Recognition of a mixed nonpolar and charged surface on UreE

A protein surface that mixes nonpolar side chains with charges and exposed backbone poses a double problem: a partner must cover the hydrocarbon while compensating any polar groups it takes out of water. Such a site, formed from helix, strand and loop, was presented to a 72-residue minibinder by the urease accessory protein UreE from Rhodobacterales.

Target sequence: MTGEGPLMLDRILGQVDEEPWAEMLHALDHLGGLETVAIPEAEAGRKRIRLTTDRGRDCAIALPRAQKLTDGAVLYCRDGMAIVARIGGGARLRLVPHSLGDALRLGHWCGNLHWKVVFGEGWMDVILDGPEARYRDRLRDLATLARFDIG

Starting binder sequence: SGEEERQRVVKVMQELLVLMNDFKQRNGGKDPAMEKRMKDLWKKMFAAWKNGTPEEQRKLIKEYEALAKEAQ

The predicted pose of the binder on its target:
């Protein structure tokens, strides 16, 4: 009759790049037990987050106030399975403009396209909300207006 | 049966990592020798999972059980 509630994720157990977590997660990935939850950066600071893993598992993240959700946090590790958080984990295309003028034009046109972007020192990342080919097609058009590398 | 033992080793490896995390938090990092013993055992289990015999795997599981009891 009733479905089960979400899997509760209430603490951080470790980090993906910390030894020996890296080896554990690699092994679980090989065995088909590694799952990820992609968390938009804007949502990472919420007290509670209800979402689905890349394998369709319903989860609820509710960390103690002293813990902050970080990219690569291991949230679950039991029964042949692990769940890892990826903050801002949607696919991205990094654009590296060749000059300040190219950066200004590139930023303007990405904004006109209503693309979500993250800026860094000398680069910008386009957050993909659909097939990568669609974005690359538009970037080919933008390459006539600004010089940049994708990479 | 060999596949079953390999699966059991993976579950114990997971338990050991959680134990290591909980032990470090509980003791405030004040027992680095025990933390090292846990990490070293994990590495042995990982090697045995990859290339070890079922007998070696069972031995390491018993080592885990003793260590976990001691760490409580």
């Amino acid at each position: 009759m009733t479905g089960e509630g979400p899997l509760m994720l209430d603490r951080i157990l470790g980090q993906v790049d910390e030894e020996p977590w890296a080896e554990m997660l690699h092994a679980l990935d090989h065995l088909g037990g590694l799952e990820t939850v992609a968390i938009p950066e804007a949502e990472a600071g919420r007290k509670r987050i209800r979402l689905t893993t890349d394998r369709g598992r319903d989860c609820a993240i509710a960390l103690p106030r002293a813990q902050k959700l970080t990219d690569g946090a291991v949230l679950y590790c039991r029964d042949g399975m692990a769940i890892v958080a990826r903050i801002g984990g949607g696919a991205r295309l990094r654009l590296v403009p060749h000059s300040l003028g190219d950066a200004l034009r590139l930023g303007h046109w990405c904004g006109n396209l209503h693309w979500k972007v993250v800026f860094g020192e000398g680069w910008m990342d386009v957050i993909l909300d659909g097939p990568e080919a669609r974005y690359r097609d538009r970037l080919r058009d933008l390459a006539t207006l600004a010089r940049f590398d994708i990479g | 049966s060999g596949e079953e033992e390999r699966q059991r080793v993976v579950k114990v490896m997971q338990e050991l990592l959680v134990l290591m995390n909980d032990f470090k938090q509980r003791n405030g990092g004040k027992d680095p020798a025990m933390e090292k013993r846990m990490k070293d055992l994990w590495k042995k289990m990982f090697a045995a999972w990859k290339n070890g015999t079922p007998e070696e795997q069972r031995k390491l599981i018993k080592e885990y059980e003793a260590l976990a009891k001691e760490a409580q």

Initially, the binder's first helix laid Val10, Met13, Gln14 and Leu17 along a patch that included target Trp21, Met24, Leu28 and Leu31. Its second helix contributed Trp42, Phe46 and Trp49. All structures, and all judgments of stronger, weaker or unchanged binding, came from computation rather than measurement. Each step made replacements in the working design, the best binder so far, and was compared with it.

The first step, Lys11Leu, was predicted to strengthen binding. The lysine, on the first helix, had no steady partner, and leucine only grazed target Gly80, while binder Val10 gained contact with target Ala27. The benefit may have come from removing the lysine or from adjusted packing nearby. Leu11 was carried forward.

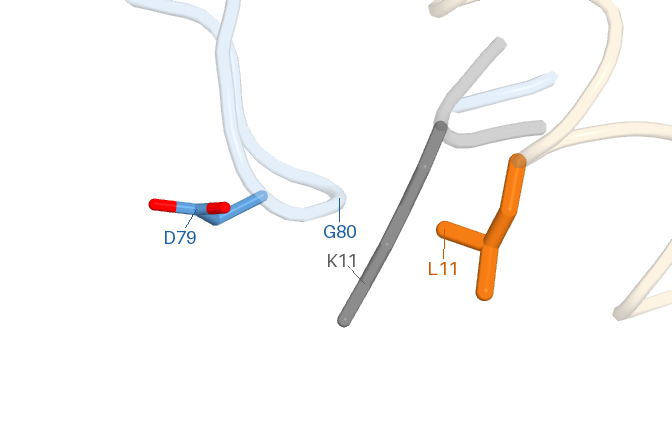
Lys11Leu beside target Asp79 and Gly80, with the old side chain gray, the new one orange and target residues blue. Dashes in these pictures mark polar contacts in a single prediction; the discussion ignores those that don't recur across predictions.

Glu15Pro, Gln25Met and Phe46Met together were expected to reduce affinity sharply. Binder positions 15 and 25 made no lasting contact before or after, while methionine at 46 kept target Glu23 but lost His26. Proline lacks the amide hydrogen that a helix uses and may have distorted the first helix. The set was discarded.

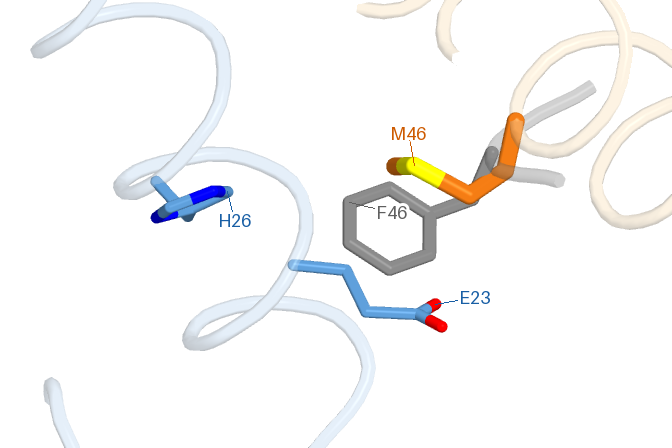
Phe46Met near target Glu23 and His26.

With Val10Asn, Leu17Gly and Asn21Asp, predicted binding was greatly reduced. Binder Val10 had covered target Ala27, Leu28 and Leu31, and binder Leu17 had met target Pro20, Trp21 and Met24. The variant could not be placed reliably, so loss of this nonpolar packing was only a plausible explanation.

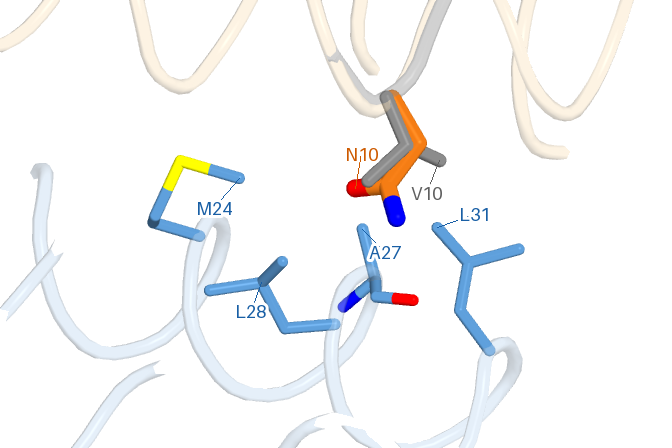
Val10Asn, overlaid on the earlier pose, with target Met24, Ala27, Leu28 and Leu31.

Trp49Asp was predicted to impair binding severely. From the second helix, the indole had rested against target His26, Ala27 and His30, whereas aspartate scarcely reached the latter two. A small, strongly hydrated carboxylate was presumably a poor substitute for a broad aromatic surface.

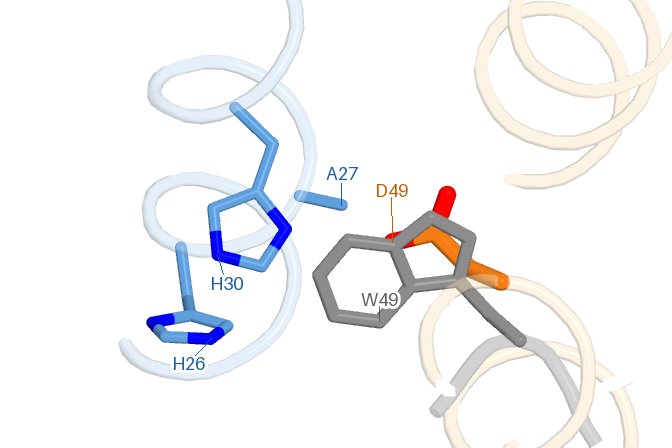
Trp49Asp opposite target His26, Ala27 and His30.

Pairing Gln14Glu with Trp49Met was expected to reduce affinity greatly. Binder Gln14 had hydrogen-bonded to the backbone of target Asp79, Gly80 and Met81; glutamate, whose charged side chain cannot donate a hydrogen bond, lost the Met81 link. Methionine at 49 held none of the tryptophan's contacts. Either loss could have been responsible.

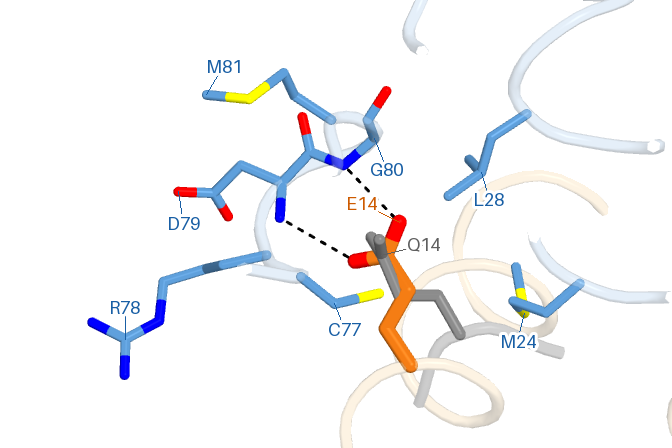
Gln14Glu among target Met24, Leu28 and Cys77 through Met81.

Phe46Met alone was predicted to weaken binding. Contact with target His26 again disappeared while that with Glu23 remained, and binder Val10 lost some packing. The penalty was smaller than when Glu15Pro and Gln25Met had accompanied it, suggesting that this pair had added harm of its own.

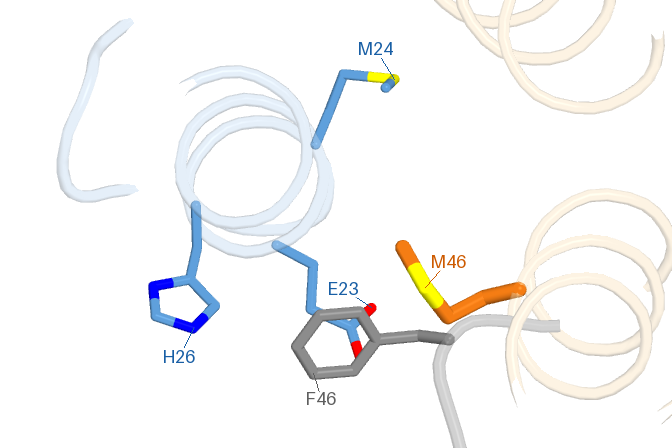
Phe46Met with target Glu23, Met24 and His26.

Predicted binding was reduced by Leu17Ala with Phe46Ile. Alanine still touched target Pro20, Trp21 and Met24, though it had less surface to offer, and isoleucine retained target Glu23 but not His26. Thinner packing at either position might have accounted for the decline.

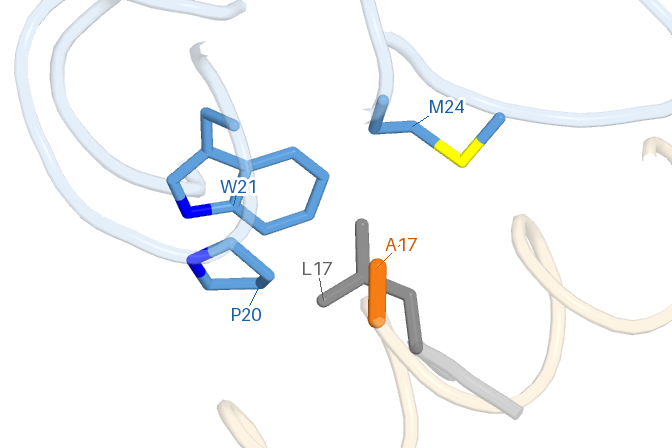
Leu17Ala against target Pro20, Trp21 and Met24.

The combination of Gln14Tyr, Leu17Met and Gln25Asp was predicted to weaken binding drastically. No dependable bound arrangement emerged. Exchanging the backbone-binding amide of binder Gln14 for a bulky ring was a possible cause, but it could not be separated from the other replacements.

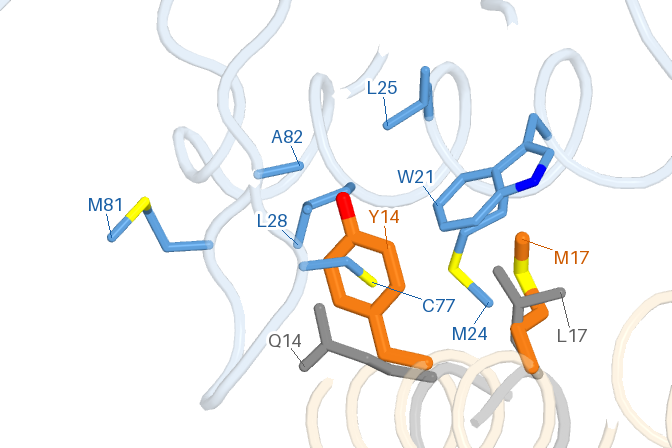
Gln14Tyr and Leu17Met near target Trp21, Met24, Leu28, Cys77 and Met81.

Val10Ile and Asn21Ala together were expected to enhance affinity. Asparagine had merely brushed target Trp21, whereas alanine settled against target Leu13, a suitably nonpolar partner. Isoleucine kept only target Leu31 of valine's three partners, but binder Gln14 gained packing with target Leu28 and Gly80. Alanine's preference for helices may also have helped, although neither replacement was tested alone. Both entered the working design.

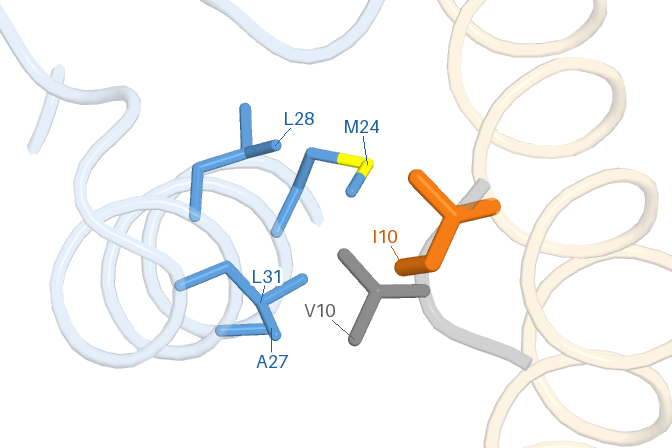
Val10Ile beside target Met24, Ala27, Leu28 and Leu31.

Ile10Val with Leu17Phe was predicted to impair binding. Valine recovered target Ala27 and Leu28, and phenylalanine kept leucine's partners, yet binder Val18 and Met20 lost contact with target Leu13 and Pro20, respectively. The larger ring may have displaced that stretch of helix.

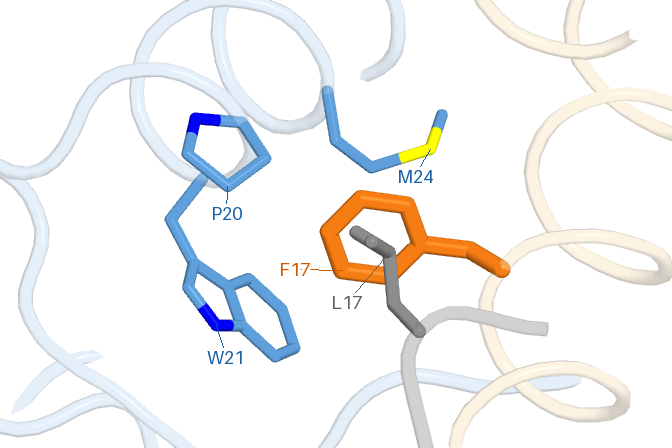
Leu17Phe against target Pro20, Trp21 and Met24.

After Trp42Phe, predicted binding was essentially unchanged. The smaller ring covered the same target residues, Pro20, Glu23 and Met24, suggesting that the full indole was dispensable here. The working design retained tryptophan.

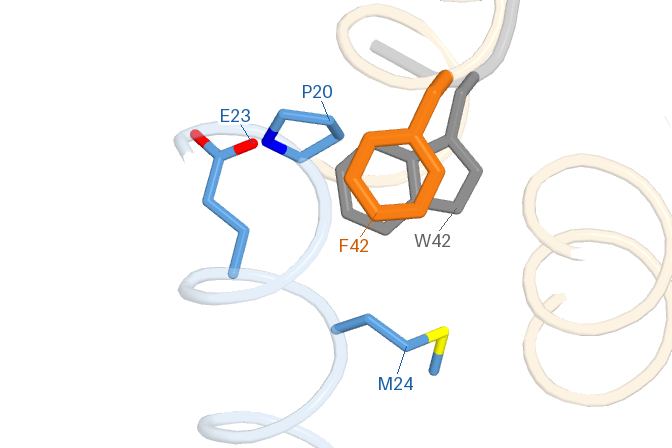
Trp42Phe over target Pro20, Glu23 and Met24.

Val18Ser was expected to reduce affinity substantially. Valine had lain against Leu13 on a target strand, but serine found no stable contact, and packing shifted elsewhere along the first helix. This single replacement suggested that a small hydrophobic contact mattered greatly, and that a hydroxyl could not stand in for it.

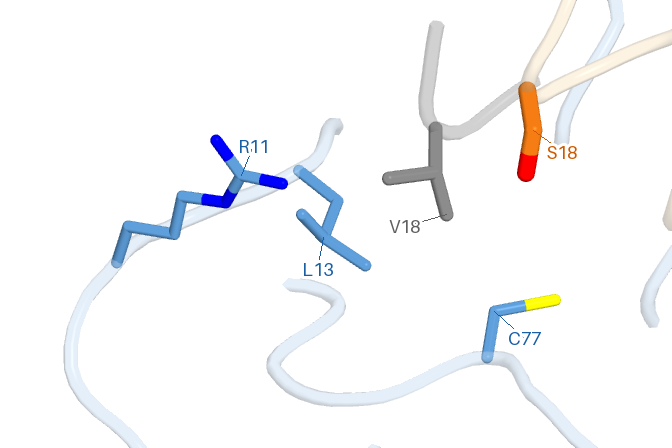
Val18Ser near target Arg11, Leu13 and Cys77.

Ile10Val, Leu11Phe and Leu17Ala left predicted binding about the same. Alanine touched only target Trp21, and packing on target Leu13 was lost. In possible compensation, phenylalanine added target Gly80, binder Lys39 formed a salt bridge with target Glu19, and binder Trp42 hydrogen-bonded to target Glu23. The set was not adopted.

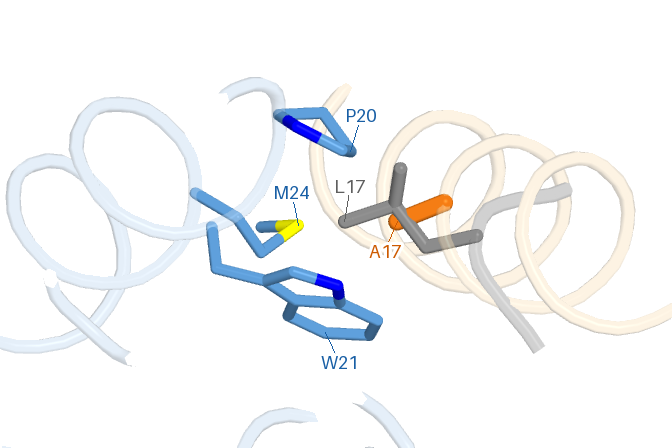
Leu17Ala with target Pro20, Trp21 and Met24.

Combining Leu11Phe with Val18Leu was predicted to weaken binding. Both side chains reached further, adding target Gly80 and Arg78, respectively, but binder Ala21 parted from target Leu13 and binder Lys39 from target Pro20. The extra bulk perhaps cost more in neighboring fit than it gained locally.

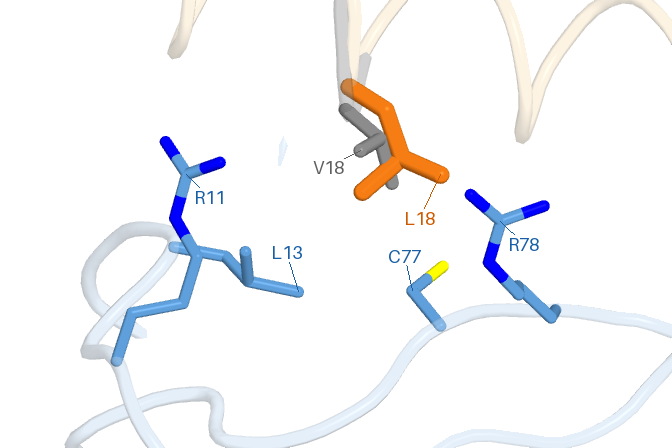
Val18Leu among target Arg11, Leu13, Cys77 and Arg78.

Leu11Asn was expected to preserve affinity. Packing against target Asp79 gave way to a hydrogen bond with the backbone of target Gly80. This loop apparently accepted either interaction, so the earlier gain over lysine probably did not depend on hydrophobicity alone. Leucine stayed.

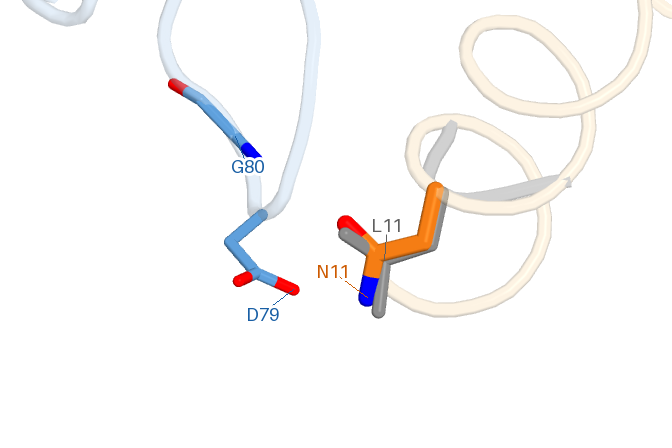
Leu11Asn beside target Asp79 and Gly80.

With Ile10Thr and Leu17Phe, predicted binding was sharply reduced. Threonine met target Ala27, Leu28 and Leu31, and phenylalanine kept leucine's partners. This variant differed from the less impaired Ile10Val and Leu17Phe pair only by a hydroxyl in place of a methyl, which pointed to a cost for putting a polar group on this nonpolar patch.

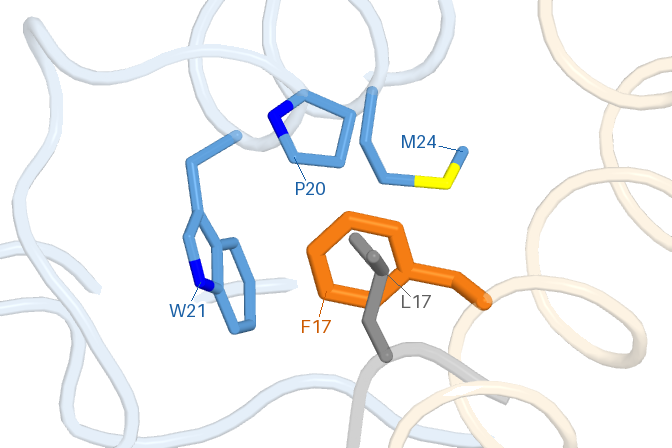
Leu17Phe near target Pro20, Trp21 and Met24.

A step comprising Ile10Leu, Gln25Met and Asn27Thr was predicted to improve binding. Glutamine had only skimmed target Gln67, whereas methionine lay against target Arg11, whose side chain offers packing surface as well as charge. Leucine touched target Met24 and Leu31 lightly, and binder position 27 had no steady contact in either form. The methionine contact was a plausible contributor, though not an isolated one. All three replacements were kept.

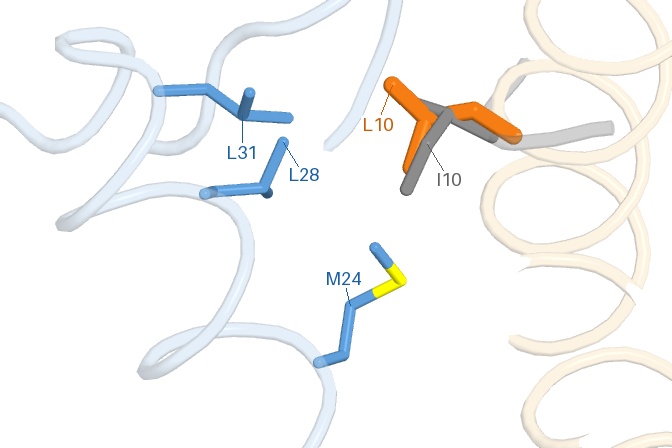
Ile10Leu with target Met24, Leu28 and Leu31.

Lys39Leu with Trp42Phe made no appreciable difference to predicted binding. Leucine rested on target Glu19 and Pro20, which lysine had hardly reached, while phenylalanine kept target Pro20 and Met24 but gave up Glu23. Gain and loss may have cancelled, and the pair was set aside.

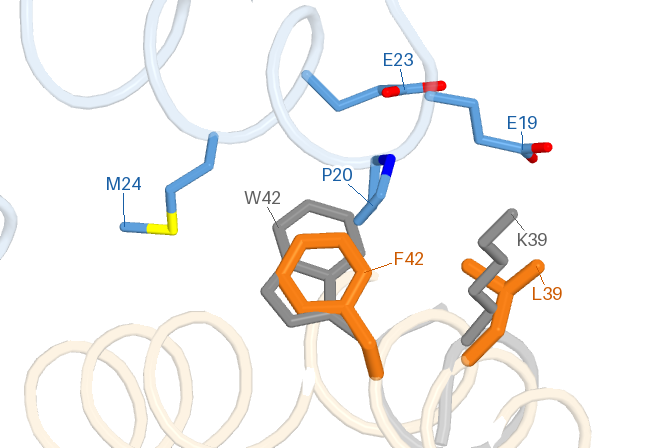
Trp42Phe and Lys39Leu by target Glu19, Pro20, Glu23 and Met24.

Ala21Met, Asp22Glu and Phe46Tyr were together expected to reduce affinity. Glutamate preserved the salt bridge to target Arg11, and tyrosine stayed on target Glu23. The new methionine reached target Arg11 as well as Leu13, while binder Met25 lost its hold on that arginine. The methionines may have competed, but the contacts did not settle the cause.

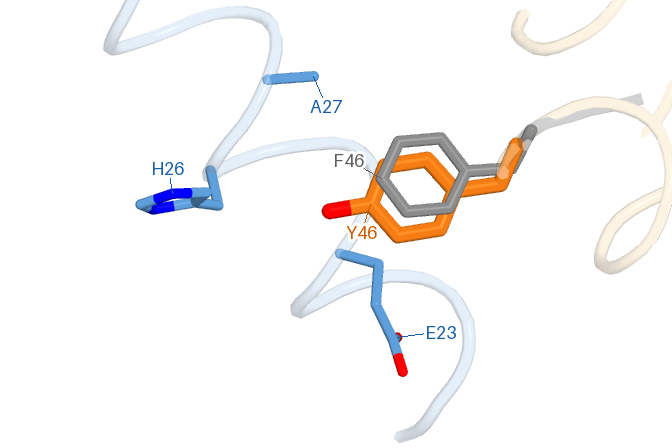
Phe46Tyr near target Glu23, His26 and Ala27.

The best design overall thus carried Val10Leu, Lys11Leu, Asn21Ala, Gln25Met and Asn27Thr. Its interface was modelled with confidence, and its predicted binding was much improved over the start.

Final binder sequence: SGEEERQRVLLVMQELLVLMADFKMRTGGKDPAMEKRMKDLWKKMFAAWKNGTPEEQRKLIKEYEALAKEAQ

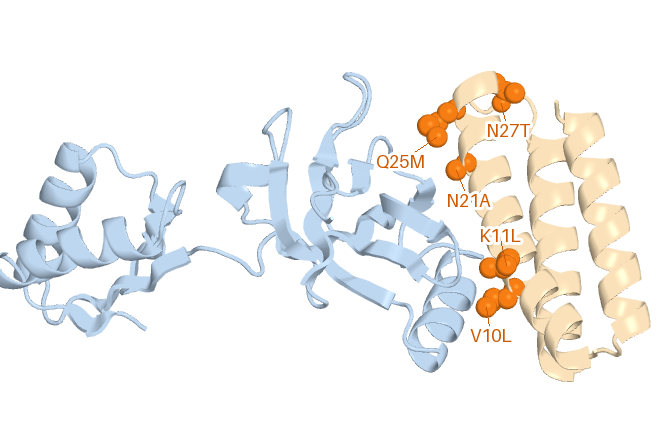
The final complex, with the target pale blue, the binder pale orange and side chains that differ from the start as orange spheres.

For this target, the predictions favored a largely nonpolar first helix surrounding one amide, binder Gln14, that hydrogen-bonded to the backbone of target Asp79 through Met81. Binder Met13, Leu17 and Met20 covered the patch of target Pro20, Trp21 and Met24, and the compact binder Val18 and Ala21 met target Leu13. Binder Asp22 and Met25 offered charge and packing to target Arg11. Binder position 10 was best served by an aliphatic side chain, while position 11 accepted leucine or asparagine.

On the binder's second helix, the predictions favored aromatic rings against the target helix: tryptophan or phenylalanine at 42, phenylalanine at 46 and tryptophan at 49. They argued against hydroxyl groups at binder positions 10 and 18, methionine at 46 and aspartate at 49. On the weaker evidence of combined replacements, they also disfavored proline within the first helix, extra bulk at 17, 18 or 21, and giving up Gln14.